The target was a ricin B lectin domain-containing protein from Mycena.

Target sequence: MINLTAIAFAGTLFSITDFQGHVLDDTEAFATNLNPVVGNIKVIPANPDQQWSFLATITPNEFNIQHALTQKFLSYAGAPNGSTTWAQTVIDGTNPMAFNLALVSPSPETFNIVDAKTGLALTAWSAPVRTSITPVTYEPLQAGAAEQIWTLA

Starting minibinder: MSAEEELEPLRRFIEWLEQLIDHYKAIAAELPEGSPEHRKAEKLIERYEEDLDDARRYLRDFVRRERRRRQ

The two are predicted to dock like this:
Amino acid sequence: MINLTAIAFAGTLFSITDFQGHVLDDTEAFATNLNPVVGNIKVIPANPDQQWSFLATITPNEFNIQHALTQKFLSYAGAPNGSTTWAQTVIDGTNPMAFNLALVSPSPETFNIVDAKTGLALTAWSAPVRTSITPVTYEPLQAGAAEQIWTLA
Amino acid sequence: MSAEEELEPLRRFIEWLEQLIDHYKAIAAELPEGSPEHRKAEKLIERYEEDLDDARRYLRDFVRRERRRRQ
């Protein structure tokens, strides 16, 4: 097991990769207060649309997750109800949100990424059809769910 | 996996994609026509509308196959 507190993330940009190899992506990073974040095919060489930094808060093992280009943060959509998938969508927004990184495996190193306030986990949807992008939403944490397992690189 | 267990994620995906497209249409409406940003938004909308068409076609074909199985 690799203790997250033993590995400093500050000052490093990461791809945040889901179980199917998609990465968190704020496509084109439009200048709005609410940018949806999607799972997308990783671009090589690295594109700032797909790069994030983990900014430690004063609380141990707690981070804001900041987009490399917009300098905004992973957050909730601006329509706070649980009745639609859109309301649960991960966004890149102006209000920072606190996340805990919970180690799932030390080899390969993988994590759950969990909203520290609600306990909801970043969840990548399996692609039900072959499409260019996949949804990423906040869902109840489920032990062993592949859709909630992330790699930072 | 039952037909309903397969249908629910597909319906949710279609709904999400419809909202995503509406979001980018609203962005495009606020951008100057002919600007580079407007062209980027329009290309995303076109790409995602193709994905939506593919997903809707897959849903229709799935439903038709399930109806034939039940006959």

Every structure and binding outcome here was computed, with no experimental measurement behind it.

## Candidate 1: Y48D

Y48D replaced a tyrosine in the binder's second helix that rested against target Ile133. Binding was predicted to be preserved, and the starting design remained the baseline. The short, charged aspartate only grazed Ile133, which suggested that the ring's contact had contributed little.

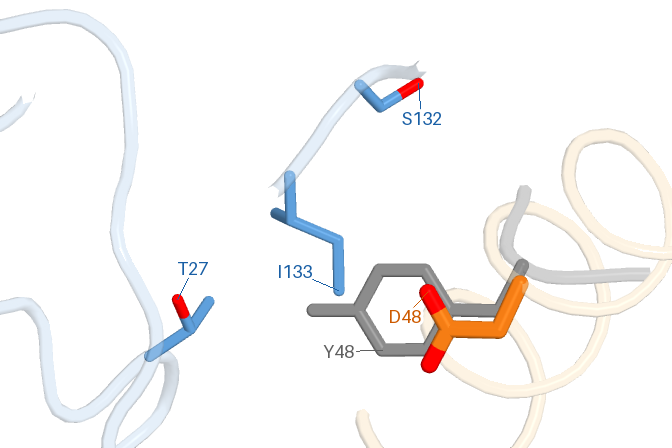
Y48D near target Thr27, Ser132 and Ile133, with the old side chain gray, the new one orange and target residues blue. Each close-up shows one of several predicted models, with close polar atoms joined by dashes; the description keeps to bonds found in a majority of the models.

## Candidate 2: P9L and L44F

Binder Pro9, in the first helix, skimmed target Trp125, while Leu44, in the second, lay against target Thr27 and Phe30. Together, P9L and L44F made predicted binding weaker, and neither was kept.

Leu9 reached target Trp125 and Pro128, but Phe44 traded its predecessor's partners for target Glu28, which lost its salt bridge to binder Lys40. The bulky ring may have crowded this patch, though it was not tested alone.

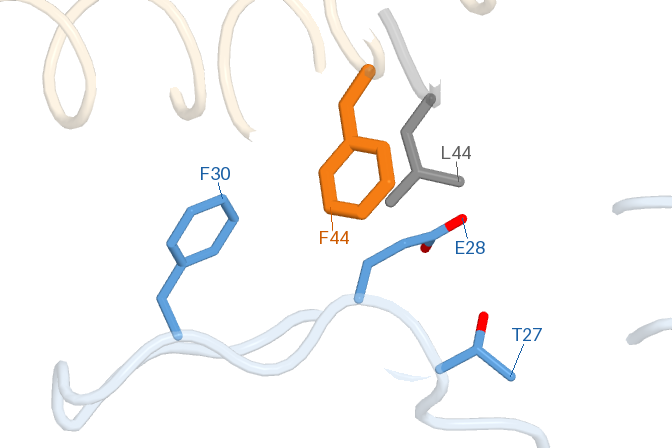
L44F with target Thr27, Glu28 and Phe30.

## Candidate 3: R12F

R12F replaced a first-helix arginine that hydrogen-bonded to target Thr85, leaned on Trp125 and formed a salt bridge with Glu139. Relative to the baseline, predicted binding improved, and this candidate became the new baseline.

Phe12 settled among target Thr84, Thr85, Trp125, Pro135 and Thr137. Threonine methyl groups, a proline and an indole offer plenty of nonpolar surface. Covering it with a rigid ring was probably worth more than the arginine's polar bonds, which compete with water.

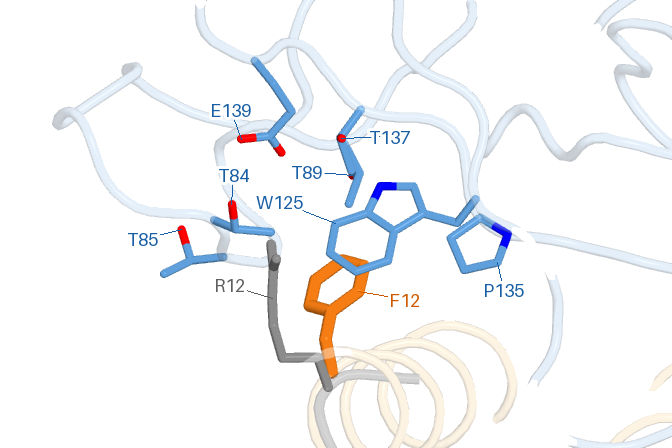
R12F among target residues including Thr85, Trp125, Pro135 and Glu139.

## Candidate 4: L10M

Binder Leu10, in the first helix, touched target Pro128. All told, the L10M variant was predicted to bind no differently, so the baseline stood. Methionine met the same proline, and either nonpolar side chain apparently served for this small contact.

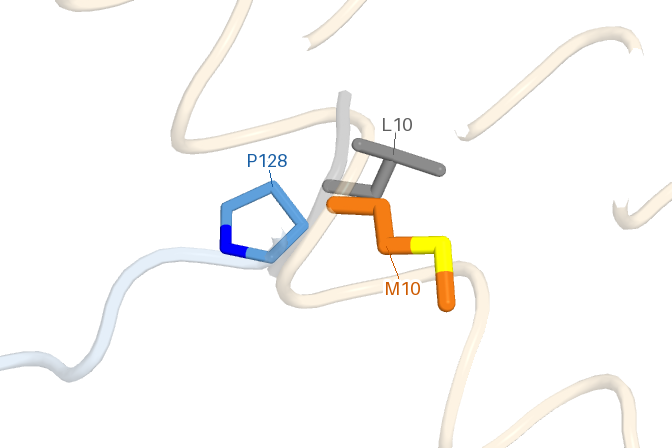
L10M beside target Pro128.

## Candidate 5: L10Y and W16F

L10Y altered that Pro128 contact again, while W16F replaced a first-helix tryptophan nestled among target Val38, Trp86, Ile133, Thr134 and Pro135. The variant was expected to bind less avidly than the baseline and was set aside.

Tyr10 hydrogen-bonded to the backbone of target Pro128 and reached Val129, but Phe16 lost Ile133 and Thr134. The smaller ring may have left its hollow underfilled, although this pair could not separate the effects.

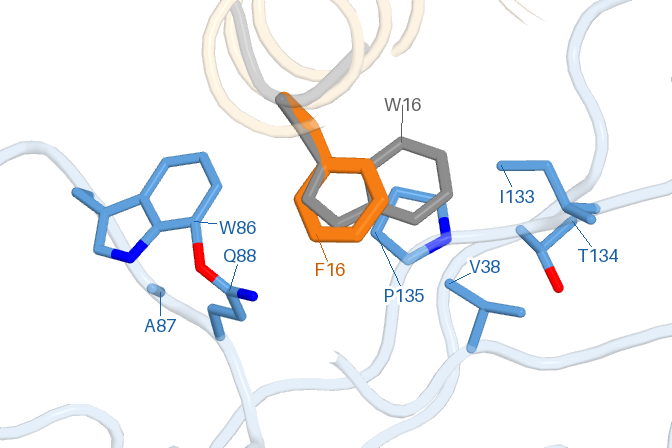
W16F among target residues including Val38, Trp86, Ile133 and Pro135.

## Candidate 6: F12W and W16M

F12W enlarged the binder ring beside target Thr85 and Trp125, and W16M removed the one between target Val38 and Pro135. Predicted binding was severely impaired, and both were dropped.

The binder could not be placed reliably, so its new contacts were unknown. Crowding at position 12, loss of a broad flat surface at 16, or both could have been responsible.

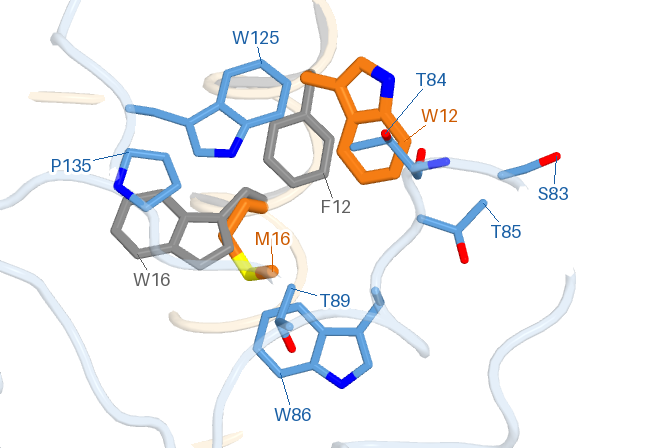
F12W and W16M, laid onto the baseline's pose, near target Thr85, Trp86, Trp125 and Pro135.

## Candidate 7: F12A and A41W

F12A trimmed the binder ring from the patch around target Trp125, while A41W enlarged a second-helix alanine touching target Phe30. The pair made modelled binding weaker and was not retained.

Ala12 kept only target Trp125. Trp41 met target Thr27 instead of Phe30, and binder Tyr24 also lost Phe30. Uncovering one patch and disturbing another were both plausible costs.

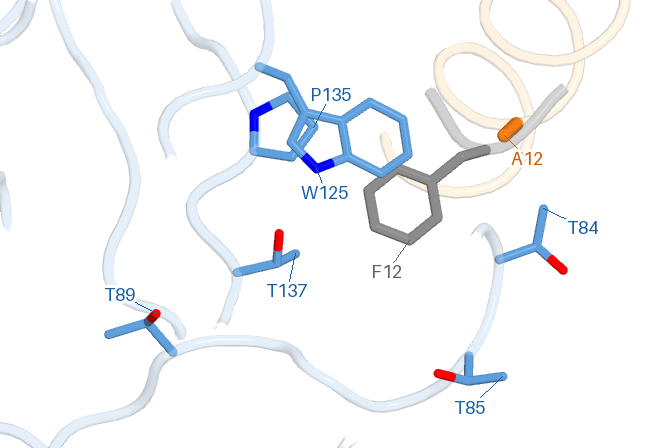
F12A with target residues including Thr85, Trp125, Pro135 and Thr137.

## Candidate 8: Y48M and D51T

Y48M and D51T changed second-helix residues that touched target Ile133 and Thr131, respectively. Relative to the baseline, predicted binding deteriorated, and the pair went no further.

Met48 held on to Ile133, but Thr51 only brushed target Val129 and Thr131, and binder Phe12 lost target Thr84 and Thr137. Since position 48 had tolerated aspartate earlier, suspicion fell on the short, branched threonine, a poor helix former, but it was never isolated.

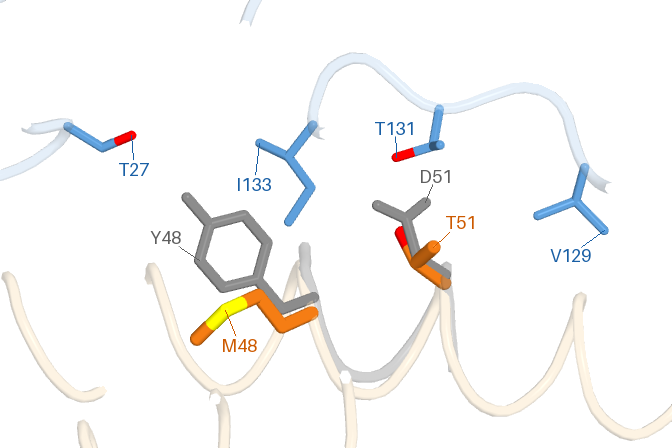
Y48M and D51T with target Thr27, Val129, Thr131 and Ile133.

## Candidate 9: W16L

W16L alone replaced the binder tryptophan spanning target Val38, Trp86 and the Ile133 to Pro135 stretch. All told, this variant was predicted to bind far more weakly, and Trp16 stayed.

No dependable bound arrangement emerged. Leucine is hydrophobic too, so nonpolar character was apparently insufficient without the indole's size and flat shape.

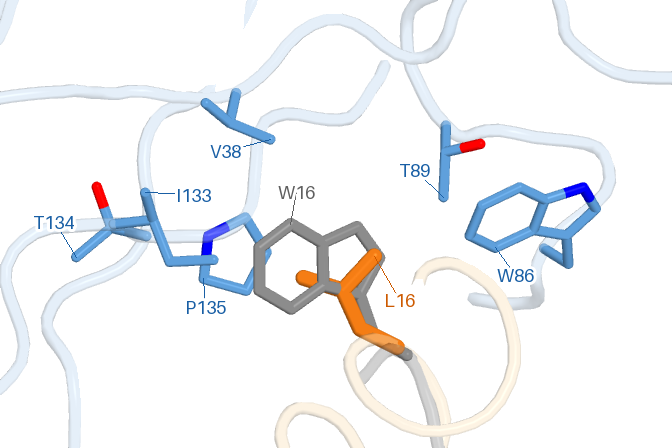
W16L, laid onto the baseline's pose, near target Val38, Trp86, Ile133 and Pro135.

## Candidate 10: F13M and L31I

Binder Phe13, in the first helix, lay against target Ala127, Pro128, Thr131 and Pro135, while Leu31, in the connecting loop, touched target Phe30. The variant with F13M and L31I was expected to bind less avidly than the baseline and was discarded.

Ile31 kept Phe30. Met13 retained Pro135 and gained Thr134 but left the Ala127 to Thr131 stretch. Aromatic rings stack well against proline, so the missing ring was the likelier, though unproven, cause.

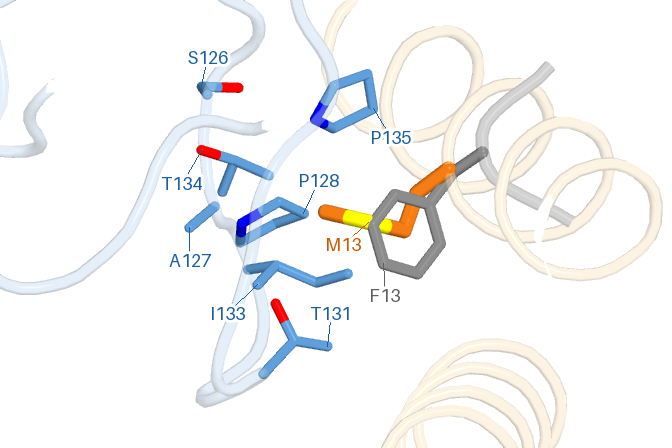
F13M near target residues including Ala127, Pro128, Thr131 and Pro135.

## Candidate 11: W16F

This time W16F came alone, shrinking the binder ring that bridged target Val38, Trp86 and Ile133 through Pro135. Binding was predicted to be impaired, and the baseline held.

Phe16 kept Val38, Ile133 and Pro135 but lost Trp86 and Thr134, and new hydrogen bonds from binder Asp51 to target Ser132 did not make up the difference. The drop was milder than with leucine, suggesting that a smaller aromatic could partly stand in for the indole.

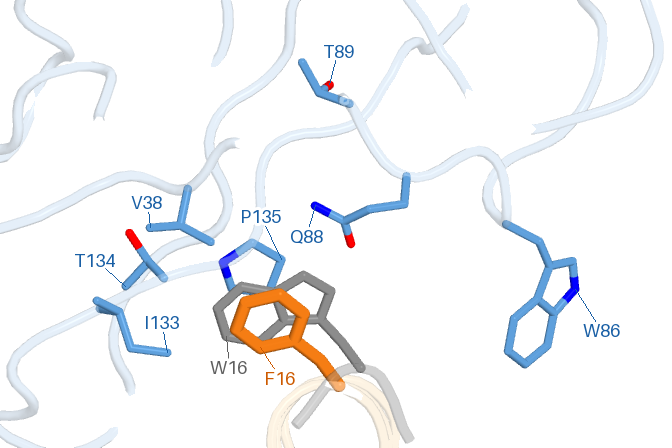
W16F with target residues including Val38, Trp86, Thr134 and Pro135.

## Candidate 12: L17D and E37F

Binder Leu17, in the first helix, had only marginal contact with target Ile133, as did Glu37, in the second, with target Phe30. L17D and E37F together made predicted binding much weaker, and neither was carried forward.

Phe37 lay against Phe30, while Asp17 found no lasting partner. Binder Leu10 lost target Pro128, and Phe12 lost target Thr84 and Thr137. These shifts hardly explained so large a drop. Leu17 may have supported the core between the binder's helices, where a charge would be costly.

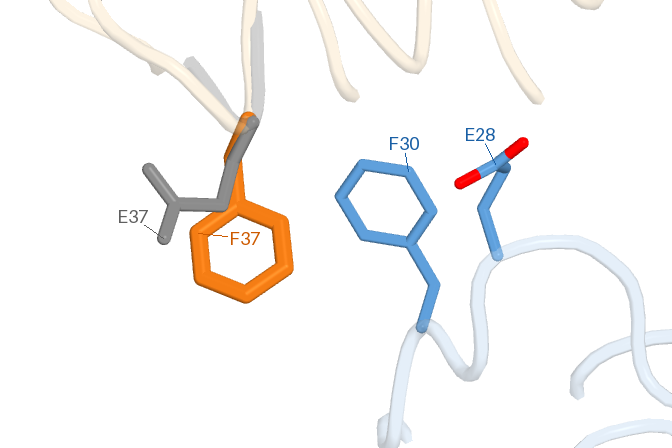
E37F beside target Glu28 and Phe30.

## Candidate 13: L44V

L44V shortened the binder leucine that touched target Thr27, Glu28 and Phe30. Relative to the baseline, computed binding deteriorated, so leucine remained.

Val44 kept Thr27 and Glu28 but fell short of Phe30, and binder Trp16 lost target Trp86. The larger phenylalanine had also missed Phe30, so leucine's particular shape may have suited this spot.

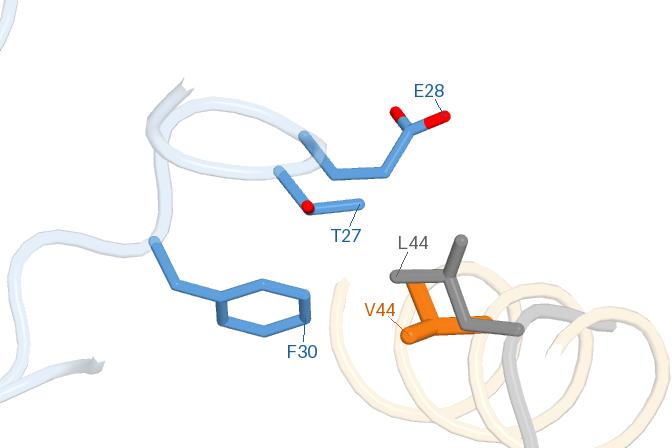
L44V with target Thr27, Glu28 and Phe30.

## Candidate 14: F12Y and Y24H

F12Y added a hydroxyl to the binder ring in the threonine-lined patch by target Trp125, and Y24H replaced a first-helix tyrosine resting on target Phe30. All told, the variant was predicted to bind more weakly and was left behind.

Tyr12 kept only Trp125, and His24 had no consistent target contact. Both replacements brought more polarity to largely nonpolar contacts, and either could have been the cost.

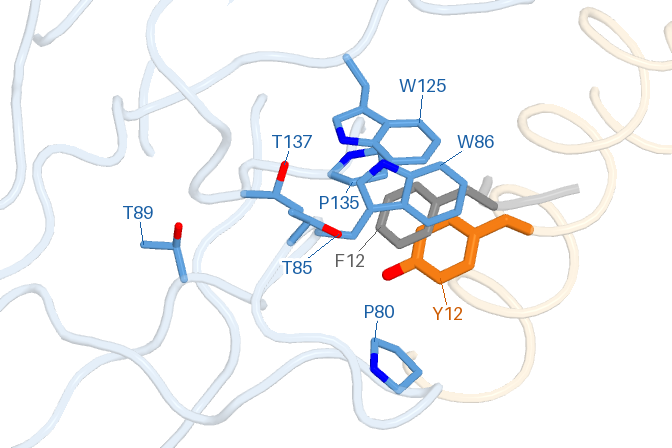
F12Y near target residues including Thr85, Trp125, Pro135 and Thr137.

## Candidate 15: Y24F

Y24F removed just the hydroxyl from the binder tyrosine on target Phe30. The variant was expected to bind less avidly than the baseline, and tyrosine was retained.

Phe24 kept Phe30 and added target Thr27 and Pro36, while binder Leu44 lost Phe30 and Phe12 lost target Thr137. The contacts gave no clear explanation, since the hydroxyl had shown no hydrogen bond to the target.

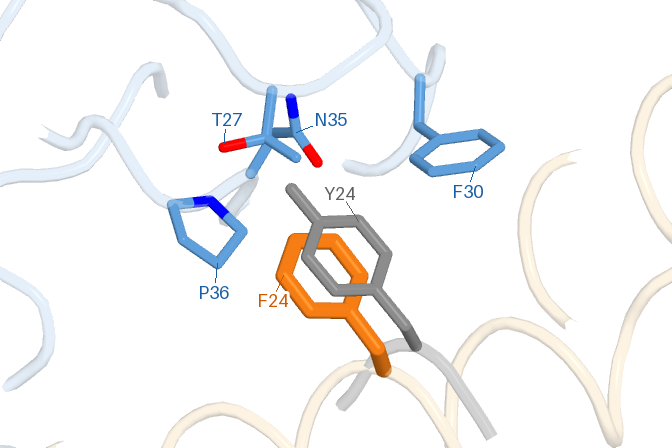
Y24F with target Thr27, Phe30, Asn35 and Pro36.

## Candidate 16: H23R and D51Y

H23R replaced a first-helix histidine that touched target Leu34 and Pro36 and hydrogen-bonded to the Leu34 backbone. D51Y replaced the aspartate beside target Thr131. Predicted binding improved, and both replacements entered the baseline.

Arg23 kept the histidine's contacts and reached target Trp86, an aromatic partner well suited to arginine's flat, charged tip. Tyr51 lay against target Thr131 and Ile133 and hydrogen-bonded to Ser132, including its backbone. The longer side chains probably covered more surface while still making polar bonds, but their individual contributions were unresolved.

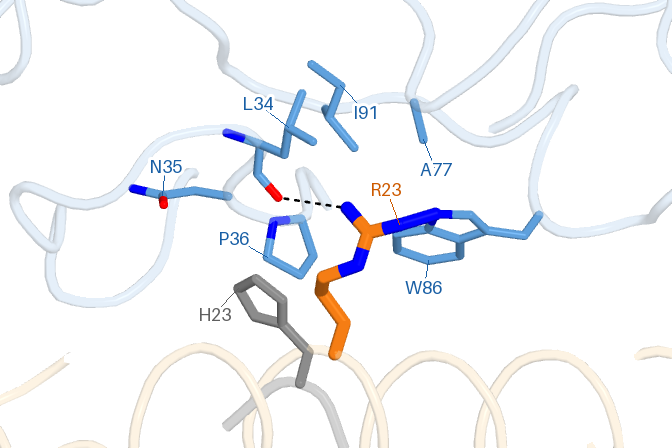
H23R near target residues including Leu34, Pro36 and Trp86.

## The resulting design

The best design overall carried R12F, H23R and D51Y. It was predicted to bind far better than the starting minibinder, with a confidently modelled interface.

Final sequence: MSAEEELEPLRFFIEWLEQLIDRYKAIAAELPEGSPEHRKAEKLIERYEEYLDDARRYLRDFVRRERRRRQ

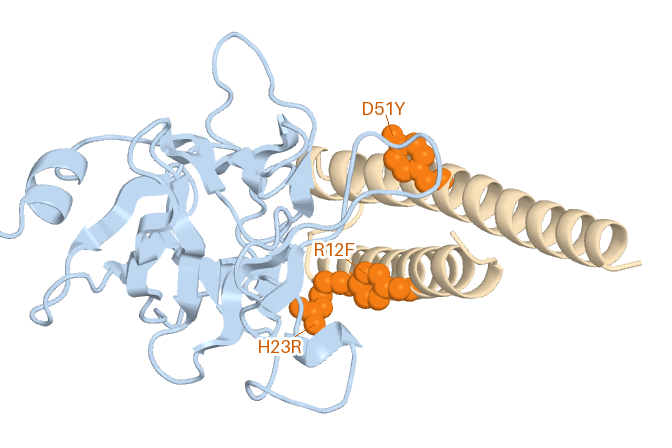
The whole final complex, with the target pale blue, the binder pale orange and the side chains that differ from the start as orange spheres.

## What the target wanted

The predictions favored an aromatic cluster on the binder's first helix. Position 16 needed tryptophan against target Val38 and Ile133 through Pro135, and position 12 preferred phenylalanine to arginine beside target Thr85, Trp125 and Pro135. Phe13, against target Pro128 and Pro135, also looked worth keeping, although it was changed only in a pair.

Around target Phe30, the models favored tyrosine at binder position 24 and leucine at 44. Arginine at 23 and tyrosine at 51 were favored together, combining surface contact with hydrogen bonds to target Leu34 and Ser132. Positions 10 and 48 were more forgiving, accepting methionine and aspartate, respectively.

The clearest things to avoid were shrinking Trp16, shortening Leu44 and removing the hydroxyl of Tyr24. Paired replacements also cautioned against a charge at 17, extra bulk at 41 or 44, and alanine, tyrosine or tryptophan at 12. New contacts often came with losses elsewhere, so the predictions favored additions that left the aromatic cluster seated.